An antibody against a DinB-like domain-containing protein, one substitution at a time

The target was a DinB-like domain-containing protein from the Bacteroidota/Chlorobiota group.

Target sequence, possibly one domain of a longer protein: MVERPQPAEHIPYYTKYIDLVPETDVILAMSSEIVRTAEYLRSLPQSAGEKRYAPGKWSVKEVVGHMIDTERVMGQRALFFARKTPHALPGYEPDDWVNASTFGKQSMEDLISEFENVRKGHVFMFKGFGPDVWSRKGIGSGNPFTVRALAFIIVGHERHHVAILKERYA

Starting antibody, heavy then light variable domain, each numbered sequentially from its first residue: VH: EVQLVESGGGLVQPGGSLRLSCAASGFTILKRFIHWVRQAPGKGLEWVASILRFVSLTYYADSVKGRFTISADTSKNTAYLQMNSLRAEDTAVYYCARPRHYRVTDYWGQGTLVTVSS VL: DIQMTQSPSSLSASVGDRVTITCRASQSVYNYLAWYQQKPGKAPKLLIYSASTLYSGVPSRFSGSRSGTDFTLTISSLQPEDFATYYCQQLLLYPFTFGQGTKVEIK

Every structure and outcome below was computed, not measured, so real binding may differ from what is described.

1. The first variant carried heavy Lys31→His, in the first heavy-chain loop (CDR-H1). It was predicted to impair binding severely, and Lys31 was kept. In the starting design, heavy Lys31 formed a salt bridge with target Glu116, although it also sat near target Arg42, a like charge. With His31, the model gave no reliable placement of the antibody, so no new contacts could be read. A likely reason is charge: histidine is mostly neutral at physiological pH and would pair less well with a glutamate.

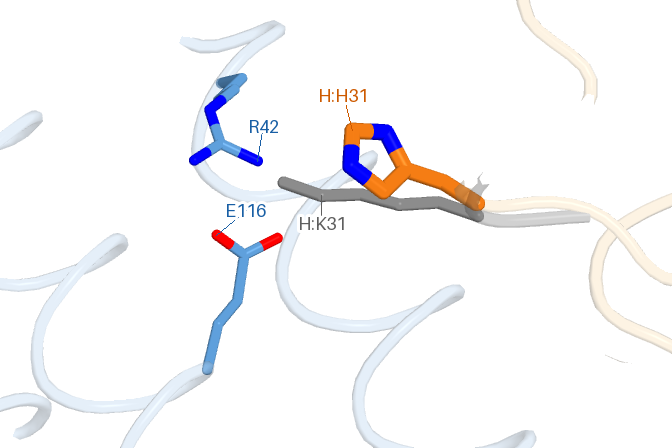
Heavy Lys31→His laid onto the earlier design's pose, with the old side chain in gray, the new one in orange, and target Arg42 and Glu116 in blue. Throughout, dashed lines are the polar contacts of just the one model drawn; the text follows the consensus of the predictions, so the two can differ.

2. Next came heavy Val55→Ala, in the second heavy-chain loop (CDR-H2). The modelled interface deteriorated sharply, and the starting design remained the running best. Heavy Val55 had packed against target Lys120 and Val123, while its backbone hydrogen-bonded to target Lys127. The alanine variant had no dependable pose. Alanine still has a backbone to offer, so the loss probably lay in the side chain, which was too small to fill the same space.

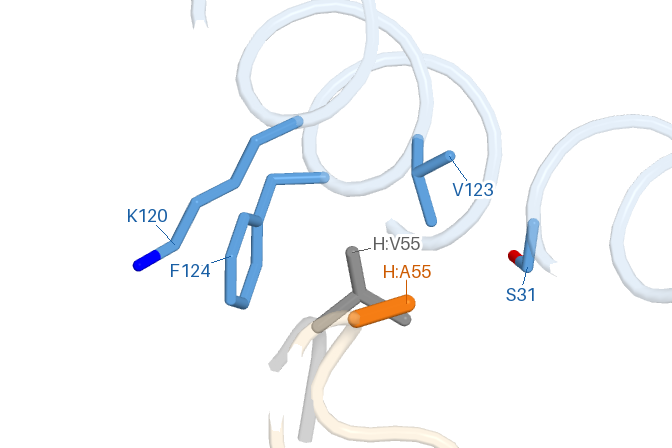
Heavy Val55→Ala laid onto the earlier design's pose, with target Ser31, Lys120, Val123 and Phe124.

3. The third variant tested heavy Tyr102→Arg, in the third heavy-chain loop (CDR-H3). It was expected to be a much weaker binder and was not carried forward. Heavy Tyr102 had rested its aromatic ring against target Leu28 and Ser32. Once arginine replaced it, the model could not place the complex with any certainty. The inference is that a flexible, charged side chain was a poor substitute for an aromatic one beside the greasy Leu28.

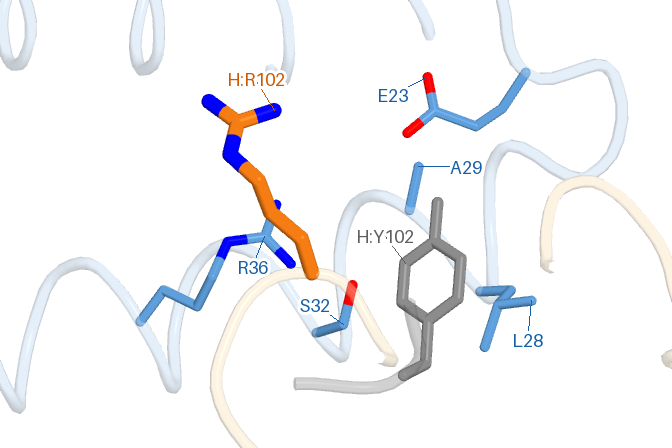
Heavy Tyr102→Arg laid onto the earlier design's pose, with target Glu23, Leu28, Ala29, Ser32 and Arg36.

4. Heavy Ser56→Tyr, again in CDR-H2, followed. This substitution was computed to be strongly unfavorable, so Ser56 stayed. The serine had packed on target Phe124, and its backbone had hydrogen-bonded to target Lys127. An added aromatic ring might have looked like a natural partner for Phe124, yet the predicted complex lost its definition. Size is the probable culprit: tyrosine is far bulkier than serine, and the loop appeared to have little room to spare here.

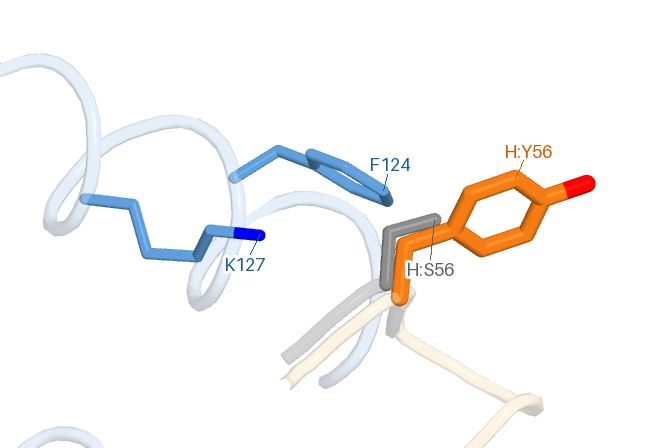
Heavy Ser56→Tyr, with target Phe124 and Lys127.

5. Heavy Lys31→Tyr returned to the CDR-H1 position of the first variant. Binding was again predicted to be greatly impaired, and the starting design still stood as the running best. Tyrosine removed the positive charge that had paired with target Glu116, and the modelled antibody had no trustworthy position on the target. Relief from the like charge of target Arg42 evidently did not compensate. As with histidine, the missing full positive charge is the simplest explanation.

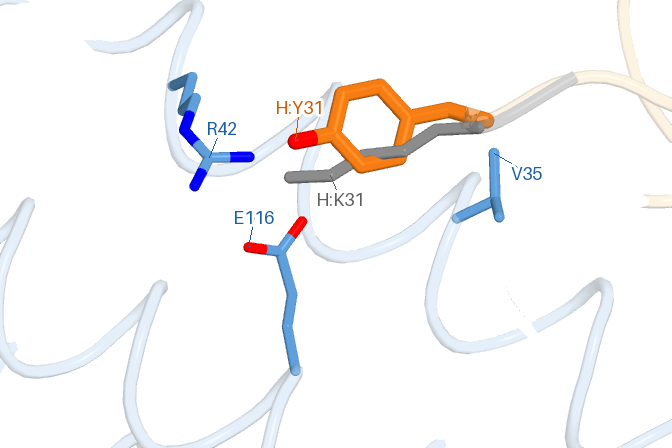
Heavy Lys31→Tyr laid onto the earlier design's pose, with target Val35, Arg42 and Glu116.

6. The sixth variant moved to the light chain, with Tyr94→Val in its third loop (CDR-L3). The modelled interface improved greatly, and light Val94 was carried forward in the new running best. The original tyrosine had made no lasting contact with the target; the valine only grazed target Leu28. That small apolar touch suits leucine, but it seems too slight to account for so large a gain. The contacts therefore leave most of this result unexplained.

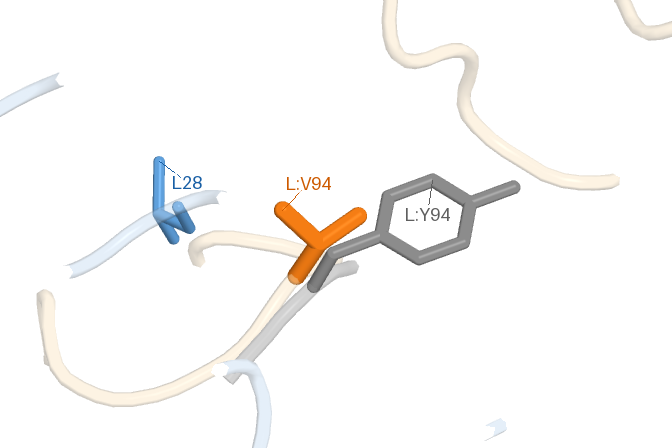
Light Tyr94→Val, with target Leu28.

7. On that new background, heavy Arg103→Val was tried in CDR-H3. It was expected to be a weaker binder, and Arg103 was retained. In the running best, heavy Arg103 formed a salt bridge with target Glu23 and packed on target Leu28. Valine kept no steady contact with either. Being shorter and uncharged, it could not replace the ionic pairing, which probably contributed to the decline.

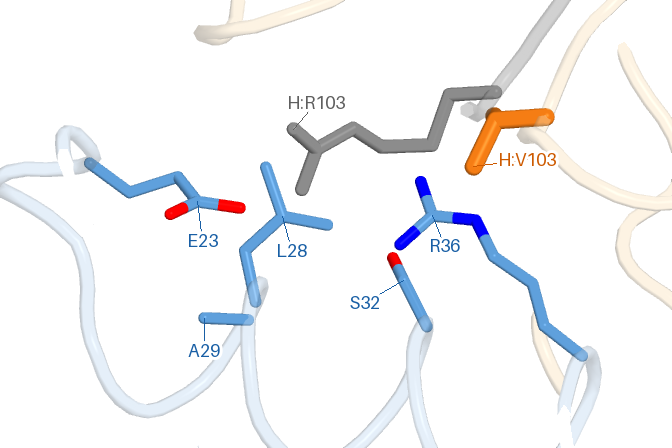
Heavy Arg103→Val, with target Glu23, Leu28, Ala29, Ser32 and Arg36.

8. Heavy Phe33→Ile, in CDR-H1, was the next substitution. The modelled interface deteriorated markedly, leaving the running best unchanged. Heavy Phe33 had packed on target Leu28 and Ser32, whereas Ile33 made only a glancing contact with Leu28. Other contacts shifted too: heavy Lys31 and Phe54 no longer packed on target Glu116, and heavy Leu52 lost its packing on target Val35. Heavy Leu57 gained packing on target Lys127, without rescuing the prediction. Isoleucine is also hydrophobic, so the loss suggests that the broader aromatic ring mattered.

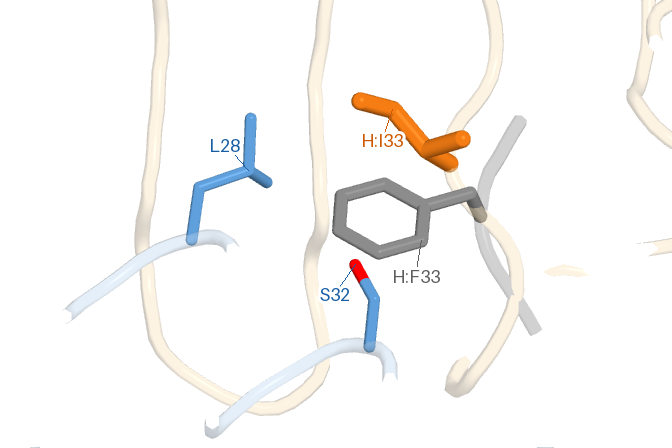
Heavy Phe33→Ile, with target Leu28 and Ser32.

9. Heavy Val104→Ala, in CDR-H3, was then tested. It was computed to be favorable, and heavy Ala104 joined light Val94 in the running best. Neither valine nor alanine touched the target steadily, so any benefit had to be indirect. Elsewhere, heavy Arg100 gained packing and a salt bridge with target Glu39, and heavy Phe33 gained packing on target Ser31, while light Tyr32 lost packing on target Glu23. The smaller side chain may have let the surrounding loop settle differently, but the contacts do not prove it.

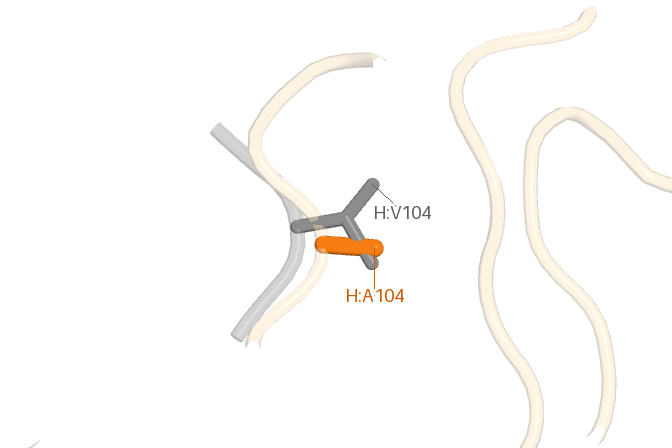
Heavy Val104→Ala, where no target residue lies close enough to be drawn.

10. Attention returned to CDR-H2 with heavy Phe54→Leu. This variant was predicted to bind much more weakly, and Phe54 was kept. The phenylalanine had packed against target Glu116 and Lys120. With leucine there, the complex had no well-defined arrangement. Leucine is hydrophobic but lacks an aromatic ring, so the result hints that the flat ring of phenylalanine was better suited to this spot than a branched aliphatic side chain.

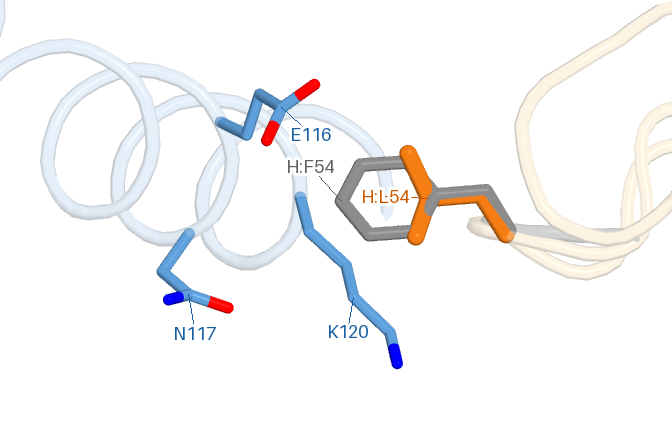
Heavy Phe54→Leu, with target Glu116, Asn117 and Lys120.

11. Heavy Lys31→His was repeated, now alongside light Val94 and heavy Ala104. The substitution was again computed to be highly unfavorable, and the running best did not change. Heavy Lys31 had both packed on target Glu116 and formed a salt bridge with it. This time the histidine could be placed, but it merely skimmed target Val35 and Glu116, with no salt bridge. The improved background had not removed the apparent need for a full positive charge.

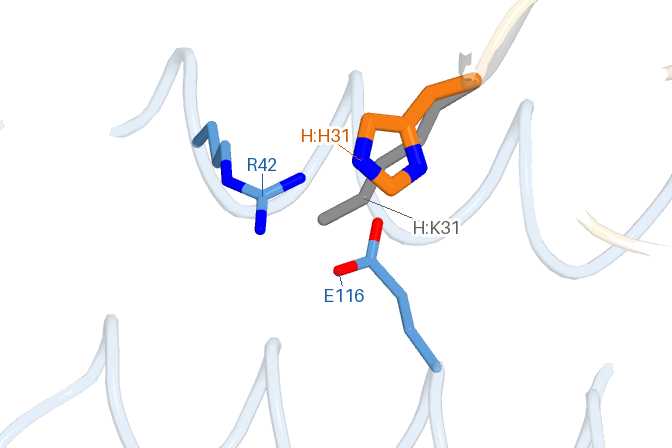
Heavy Lys31→His on the later background, with target Arg42 and Glu116.

12. Heavy Lys31→Arg asked a narrower question at the same position. The modelled interface stayed essentially level, so the variant was not adopted and Lys31 remained. Arginine reproduced the packing and the salt bridge with target Glu116, and it also stayed close to the like-charged target Arg42. Because arginine, like lysine, carries a full positive charge, this near-tie fits the idea that charge was the feature lost with histidine and tyrosine.

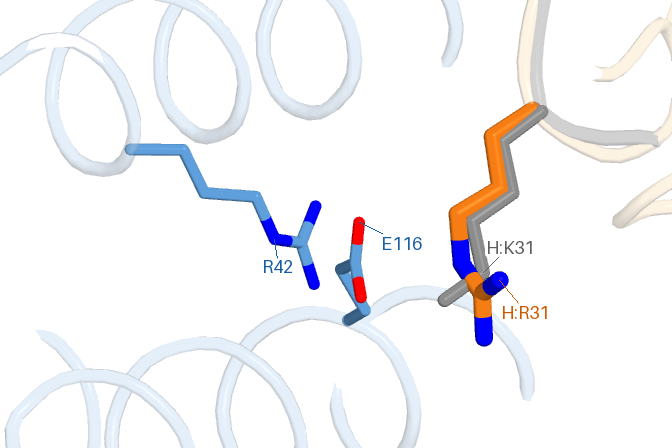
Heavy Lys31→Arg, with target Arg42 and Glu116.

13. Heavy Val55→Trp revisited the CDR-H2 position where alanine had been tried. The variant was expected to be a far weaker binder, and Val55 was retained. Valine's packing on target Lys120 and Val123, together with its backbone hydrogen bond to target Lys127, gave way to a complex the model could not position convincingly. Tryptophan is much larger than valine, so crowding is a reasonable inference. Beside the alanine result, it suggests that this site favored an intermediate size.

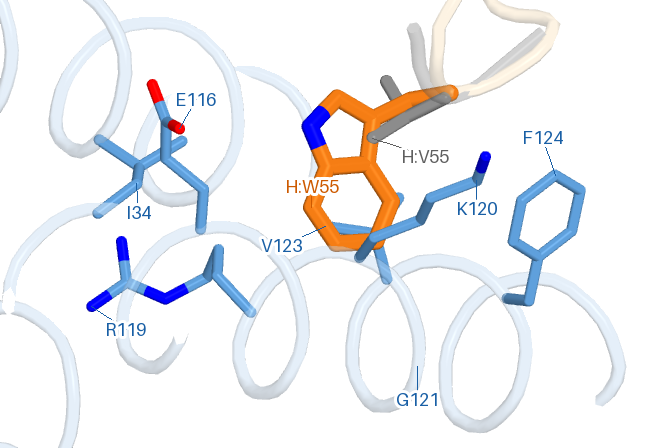
Heavy Val55→Trp laid onto the earlier design's pose, with target Ile34, Glu116, Arg119, Lys120, Gly121, Val123 and Phe124.

14. Light Leu93→Asp, in CDR-L3, came last. It was predicted to improve binding, and light Asp93 was carried forward. Leucine had only brushed target Thr24 and Asp25. The aspartate side chain hydrogen-bonded to the backbone of both residues and also to Thr24 itself, while heavy Tyr59 gained packing on Asp25. A polar side chain that can hydrogen-bond plausibly suited this exposed stretch of target loop better than a greasy one, even with the acidic Asp25 nearby.

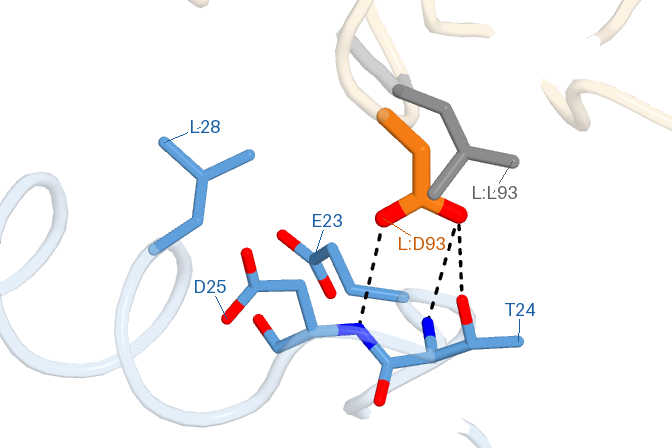
Light Leu93→Asp, with target Glu23, Thr24, Asp25 and Leu28.

The overall best was this last variant, which combined light Tyr94→Val, heavy Val104→Ala and light Leu93→Asp. It was predicted to be a far stronger binder than the starting antibody.

Final antibody, heavy then light variable domain: VH: EVQLVESGGGLVQPGGSLRLSCAASGFTILKRFIHWVRQAPGKGLEWVASILRFVSLTYYADSVKGRFTISADTSKNTAYLQMNSLRAEDTAVYYCARPRHYRATDYWGQGTLVTVSS VL: DIQMTQSPSSLSASVGDRVTITCRASQSVYNYLAWYQQKPGKAPKLLIYSASTLYSGVPSRFSGSRSGTDFTLTISSLQPEDFATYYCQQLLDVPFTFGQGTKVEIK

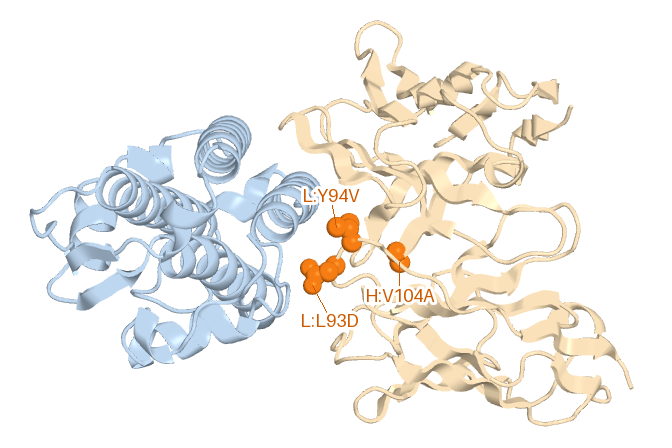
The whole final complex, with the target in pale blue, the antibody in pale orange, and the side chains that differ from the start as orange spheres.

What this target wants from a binder, as far as the predictions show, begins with charge in the right places. They favored a full positive charge at heavy position 31, facing target Glu116: lysine and arginine were nearly equal, while histidine and tyrosine fared far worse. They also favored arginine over valine at heavy 103, where it paired with target Glu23. Heavy Arg32 and Arg100 both bridged to target Glu39 in the final model, but neither was itself substituted.

Aromatic side chains appeared to matter at heavy 33, 54 and 102. Isoleucine, leucine and arginine, respectively, were poor replacements, though each position was tested only once. In CDR-H2, fit seemed decisive: valine at heavy 55 was preferred to both a smaller and a much larger residue, and serine at heavy 56 to bulky tyrosine.

In the light chain, the predictions favored a hydrogen-bonding aspartate at 93, against target Thr24 and Asp25, and a small apolar valine at 94, for reasons the contacts barely explain. Heavy Ala104 helped without touching the target, a reminder that residues behind the interface can matter. The predictions advise against removing the charges that face target Glu116 and Glu23, trading the key aromatics for aliphatic or charged side chains, or crowding CDR-H2. Whether any of these antibodies truly binds remains unknown.